The target was a DUF192 domain-containing protein from Eubacteriales, represented by this sequence: MQLINQSTGRLVASQVGLAKTFWQRLKGLLGKKELPPGHGLAITPCYSIHTCFMRFPIDVVFLNKHGKVLHLIEHMTPWHFSPIIWNAVTVIELPFGSLQSSLLKPGDVLIFQK

The starting design was a minibinder of 76 residues: QILDKMTKEEKELAKKVAKLLRKALKDEKEEELHEAAFFYAVQMGKPKEFYKYVKEFAKGKITKKEFDKKLEKLEQ

Structure prediction before any mutation:
Amino acid sequence: MQLINQSTGRLVASQVGLAKTFWQRLKGLLGKKELPPGHGLAITPCYSIHTCFMRFPIDVVFLNKHGKVLHLIEHMTPWHFSPIIWNAVTVIELPFGSLQSSLLKPGDVLIFQK
Amino acid sequence: QILDKMTKEEKELAKKVAKLLRKALKDEKEEELHEAAFFYAVQMGKPKEFYKYVKEFAKGKITKKEFDKKLEKLEQ
Repeated sequence: MQLINQSTGRLVASQVGLAKTFWQRLKGLLGKKELPPGHGLAITPCYSIHTCFMRFPIDVVFLNKHGKVLHLIEHMTPWHFSPIIWNAVTVIELPFGSLQSSLLKPGDVLIFQK
Repeated sequence: QILDKMTKEEKELAKKVAKLLRKALKDEKEEELHEAAFFYAVQMGKPKEFYKYVKEFAKGKITKKEFDKKLEKLEQ
């Protein structure tokens, strides 16, 4: 799946995986050494994440049910919990640096395309 | 920071859970995934329920499939 910022027309990520089941959501990016540029993971349903046992930092985006950006975390290092973002339905994990390069901001609307 | 937010009792349970998982599982990646599940159970206020299920699994009272299913239901 591609992730596009509808508000700006910019491509956010070209290869976004999906984690839906309990174990997929919990596993997330565990066991990986890195997340390549242009890749990402969409976790749904989700309103808070952890980075236990992760091996690299990530950038994080919290979306509501309409794809609106509610919250952003730049450089989330391993062994942390995020805040609970109560209205969030989807969390996107992106390579560290993605938020800086994409210029995402709260209120932007993101969409997924194949 | 996860450990900084855990009580002394929760930290002791984490150690017991880790020992049981290491004994019962033969795959480090599976151990890490299930330890992550324990920290998630702590966040949900259910670390003792997790501990109960891991003890049943380690003693051979339930299969791994049954154990994983019980863990899924803790999210409920």

The site on the target was rich in aromatic side chains, with F22, W23, L26 and K27 in a helical region and C52, F53, W79, H80 and F81 in loops. In the starting design, the binder's second helix spanned both regions, its fourth helix lay against target F22 and W23, and its N-terminal loop reached target C52 and W79 to F81. All structures and outcomes here came from prediction rather than measurement, and real binding may differ. Each trial made one or two replacements in the binder and was compared with the parent, the best design up to that point.

## Trial 1: Position 43

The replacement Q43->F, in the second helix, made predicted binding much weaker. Q43 had rested against target F81, but the variant could not be placed reliably on the target. A rigid ring may have fitted poorly where a flexible, polar side chain had been, even with an aromatic neighbour available.

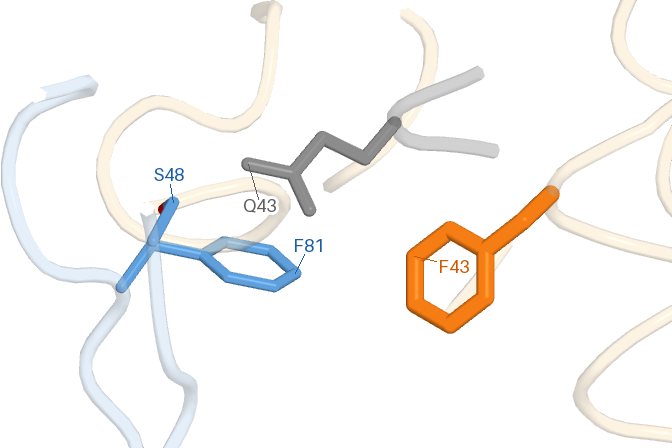
Q43->F superimposed on the parent's pose near target S48 and F81, with the old side chain in gray, the new one in orange and target residues in blue. Only one of the repeated predictions is pictured each time, with dashes for its possible hydrogen bonds; the discussion ignores those that don't recur across predictions.

## Trial 2: Positions 32 and 71

Together, E32->K and L71->F reduced predicted binding. E32 had touched target F53 from the second helix, and L71 had met target W23 from the fourth. One replacement reversed a charge and the other added bulk, but with no dependable model of the complex, their effects could not be traced.

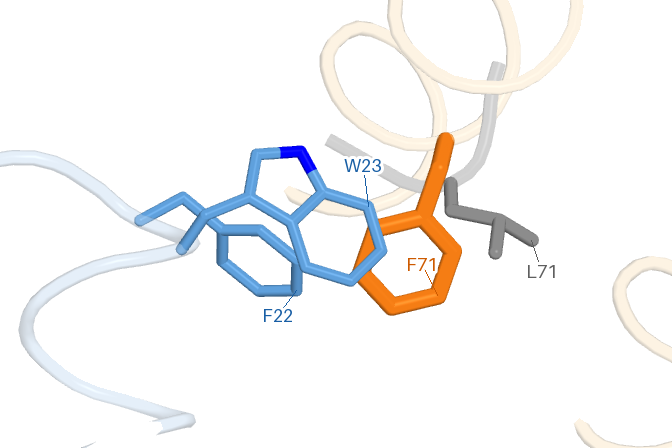
L71->F overlaid on the parent's pose, beside target F22 and W23.

## Trial 3: Positions 2 and 68

With I2->Y and D68->L, predicted binding was greatly reduced. In the parent, I2 nestled among target C52, W79, H80 and F81, while D68 in the fourth helix lay against target W23. The variant's placement was uncertain, and either the larger ring or the lost carboxylate could have been responsible.

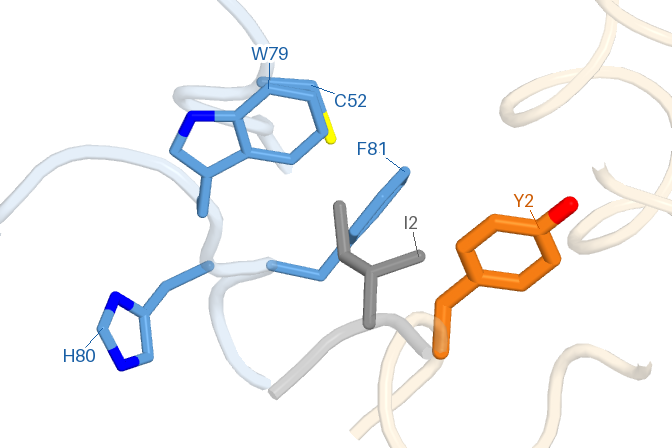
I2->Y with target C52, W79, H80 and F81.

## Trial 4: Positions 40 and 68

Pairing Y40->I with D68->M gave much weaker predicted binding. Y40 in the second helix had contacted target F22, and D68 the adjacent W23, so both replacements altered the packing around the same aromatic pair. No trustworthy binding arrangement emerged to show which mattered more.

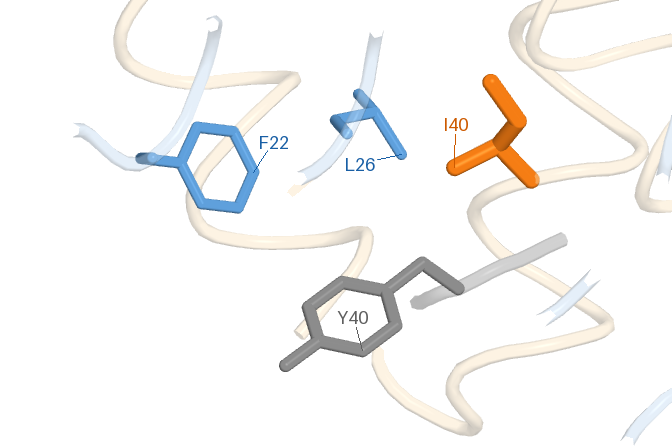
Y40->I placed on the parent's pose, near target F22 and L26.

## Trial 5: Positions 1 and 75

The replacements Q1->N and E75->L made predicted binding much stronger. E75, in the fourth helix, had touched target F22 and formed a salt bridge with target R25. Leucine gave up the bridge but kept the F22 contact, plausibly offering the ring a better nonpolar partner. At the N-terminus, Q1 had leaned on target H80, whereas the shorter N1 only grazed W79 and H80.

Elsewhere, binder L3 gained contact with target W79, and binder E72 lost its packing and hydrogen bond with target W23. Neither replacement could be credited alone, and both were carried forward.

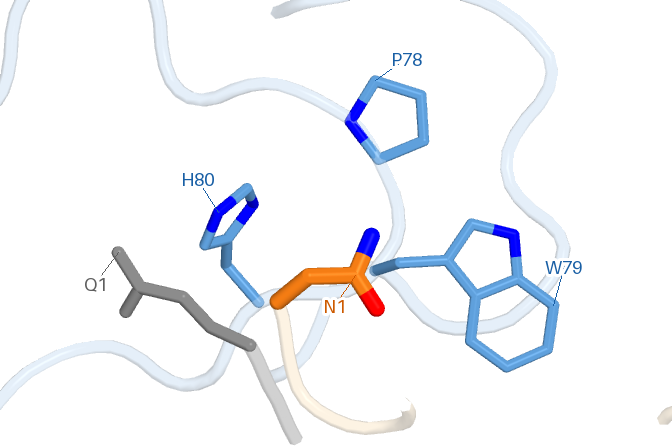
Q1->N beside target P78, W79 and H80.

## Trial 6: Positions 36 and 39

Introducing A36->L and F39->V into the second helix sharply reduced predicted binding. A36 had only brushed target H50, C52 and F53, while leucine pressed against these and L26. Meanwhile, V39 touched target F81 in place of the contacts F39 had made with C52, F53 and W79, and binder H34 left target W23. Losing the broad phenyl ring, or crowding the space at position 36, may have outweighed the new contacts.

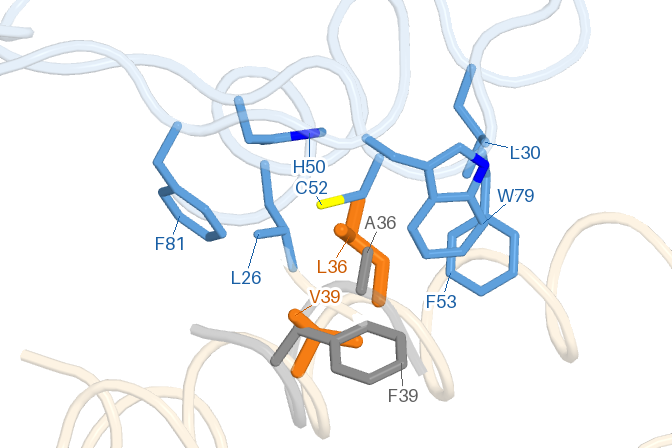
A36->L and F39->V among target L26, L30, H50, C52, F53, W79 and F81.

## Trial 7: Position 32

On its own, E32->D weakened predicted binding. Both side chains carried a negative charge and met target F53, so the contacts offered no clear explanation. Glutamate's additional methylene may have given the ring more nonpolar surface to lie against.

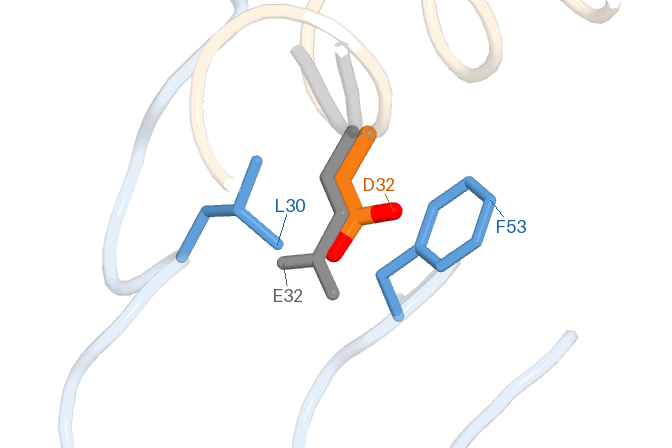
E32->D near target L30 and F53.

## Trial 8: Positions 31 and 35

After E31->W and E35->M, both in the second helix, predicted binding was improved. E31 had made no consistent contact, but tryptophan reached target F53, and methionine retained the contact E35 had made there. Exchanging two carboxylates for an indole and a flexible thioether probably gave F53 more hydrophobic surroundings, although their contributions were not separated. Binder E32 also gained target L30, while binder H34 and Y40 lost target W23 and L26, respectively. This variant became the parent.

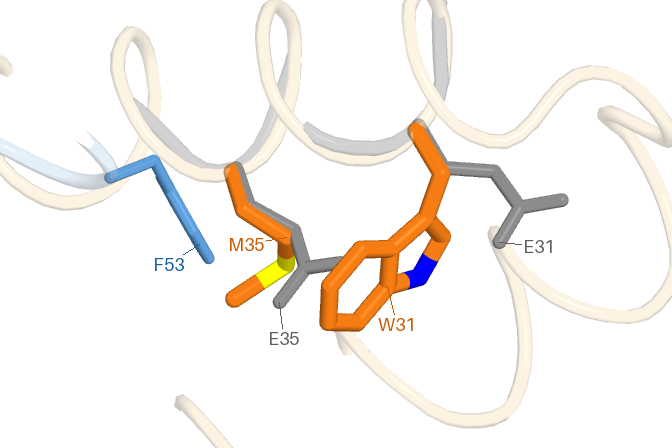
E31->W and E35->M with target F53.

## Trial 9: Positions 72 and 75

Shortening two side chains of the fourth helix, through E72->D and L75->A, left predicted binding much weaker. Both positions still touched target F22, though the smaller residues presumably covered less of its ring. Binder N1 gained a backbone hydrogen bond to target H80, and binder E32 lost its contact with target L30.

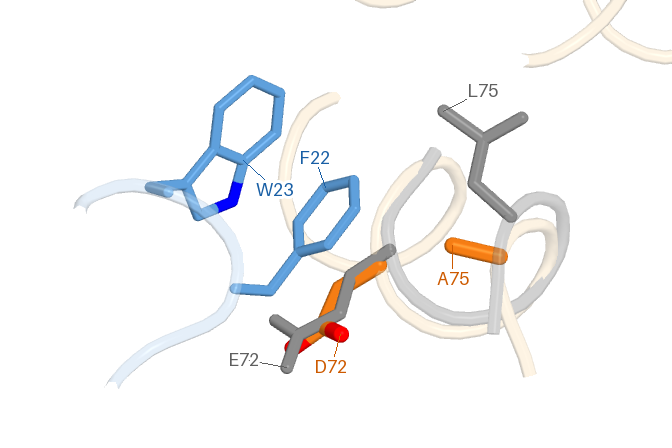
E72->D and L75->A beside target F22 and W23.

## Trial 10: Position 40

The single replacement Y40->V strengthened predicted binding and was kept in the next parent. By this stage Y40 lay against target F81, and valine did the same. The unchanged partner did not explain the gain, but a compact hydrophobic side chain may have fitted the space more easily than a bulky phenol.

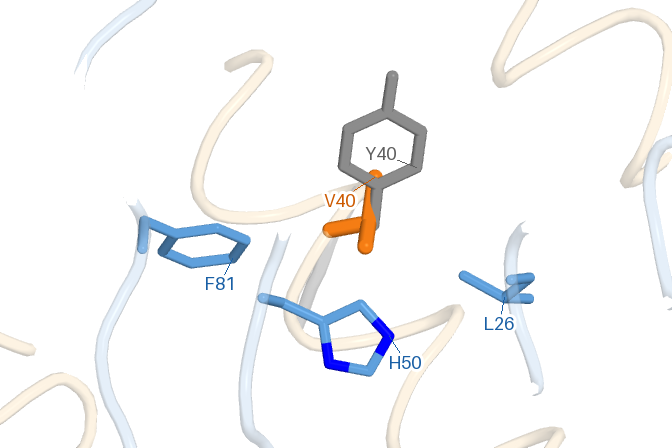
Y40->V with target L26, H50 and F81.

## Trial 11: Positions 40 and 72

Combining V40->I with E72->V reduced predicted binding. Isoleucine kept target F81 and added L26, while V72 kept target F22 and added W23. Wider hydrophobic contact was therefore no guarantee of improvement. Extra bulk at position 40 or the loss of charge at position 72 could have carried the cost.

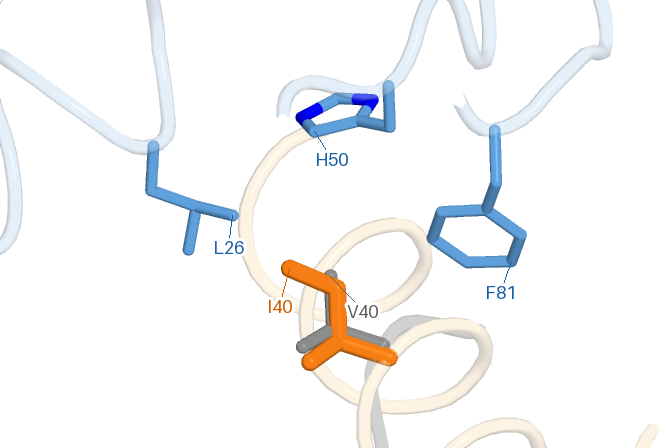
V40->I near target L26, H50 and F81.

## Trial 12: Position 2

With I2->H in the N-terminal loop, predicted binding was weaker. The main-chain hydrogen bond with target W79 survived, but of isoleucine's packing against W79, H80 and F81, histidine retained only F81. Binder F39 also gained contact with that residue. The flat, polar imidazole seemed less suited to this spot than a branched aliphatic group.

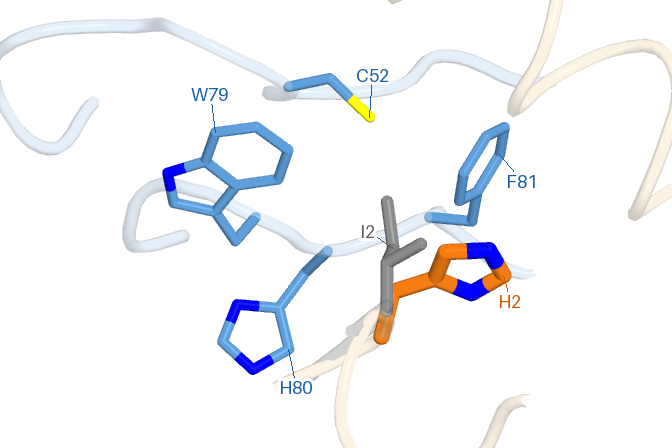
I2->H among target C52, W79, H80 and F81.

## Trial 13: Position 33

The replacement L33->P reduced predicted binding. From the second helix, leucine had reached target W23, L26, K27 and L30, whereas proline met only K27, and binder H34 picked up W23. The lost hydrophobic packing was a likely cause. Proline, which lacks a backbone NH, may also have altered the helix locally.

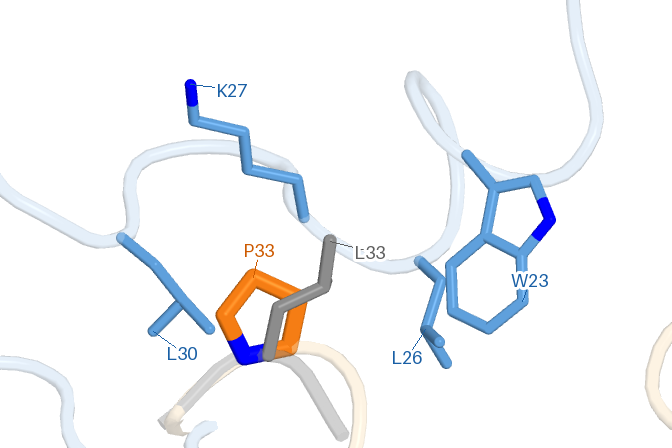
L33->P beside target W23, L26, K27 and L30.

## Trial 14: Positions 68 and 72

When D68->F and E72->R were made together, predicted binding was greatly reduced. F68 added target F22 to the W23 contact that aspartate had made, and R72 stayed against F22, so the contacts did not account for the loss. Two larger side chains, or the shift toward positive charge on the fourth helix, may have been unfavorable.

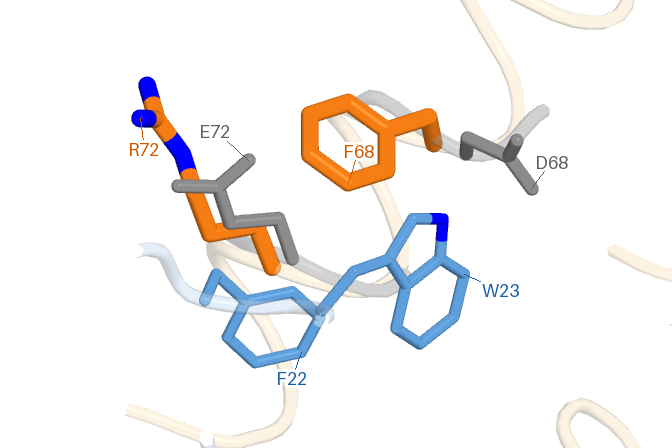
D68->F and E72->R with target F22 and W23.

## Trial 15: Position 2

I2->V left predicted binding essentially unchanged, and the parent was retained. Valine preserved the main-chain hydrogen bond with target W79 and the packing against W79, H80 and F81, and also touched C52. Set beside the histidine result, this suggested that a branched aliphatic shape mattered more here than its exact length.

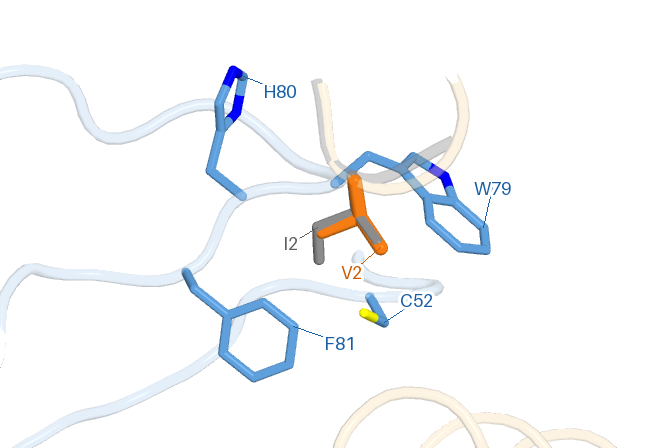
I2->V near target C52, W79, H80 and F81.

## Trial 16: Positions 43 and 72

The pair Q43->L and E72->W produced far weaker predicted binding. Position 43 still met target F81 and position 72 still met target F22, leaving the cause unresolved. Both replacements exchanged polar side chains for hydrophobic ones, which could have been costly if these positions were partly exposed to water.

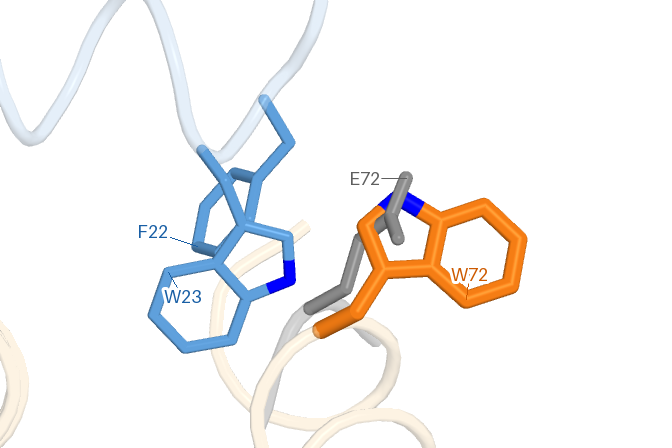
E72->W beside target F22 and W23.

## The final design and its interface

The best design of the series was the variant from trial 10: NILDKMTKEEKELAKKVAKLLRKALKDEKEWELHMAAFFVAVQMGKPKEFYKYVKEFAKGKITKKEFDKKLEKLLQ

It carried Q1->N, E31->W, E35->M, Y40->V and E75->L. Its predicted binding was much stronger than that of the starting design, and its interface was modelled with confidence.

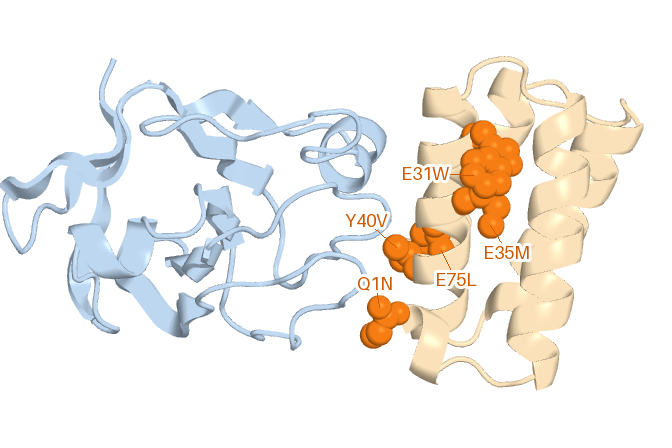
The whole final complex, with the target in pale blue, the binder in pale orange and side chains that differ from the start as orange spheres.

Against the target's loops, the predictions favored hydrophobic side chains of suitable size. Isoleucine or valine served at binder position 2, packing against target W79, H80 and F81 while the backbone hydrogen-bonded to W79, with binder L3 alongside. Target F53 was surrounded by binder W31, E32, M35, A36 and F39. Here W31 and M35 were favored as a pair, glutamate was preferred to aspartate at 32, and a small A36 with an aromatic F39 was preferred to leucine with valine. Beside target F81, valine suited position 40 better than tyrosine.

Against the target's helical region, the predictions favored leucine at binder position 33, with L71 on target W23 and L75 on target F22, although L75 was introduced only together with N1. They argued against proline at 33, histidine at 2 and phenylalanine in place of glutamine at 43. Every variant that replaced binder Q43, D68 or E72 fared worse, though the last two were never changed alone. The pattern the predictions favored was thus closely fitted nonpolar packing on the target's aromatic rings, with glutamine retained at 43 and the acidic side chains at 68 and 72 left in place.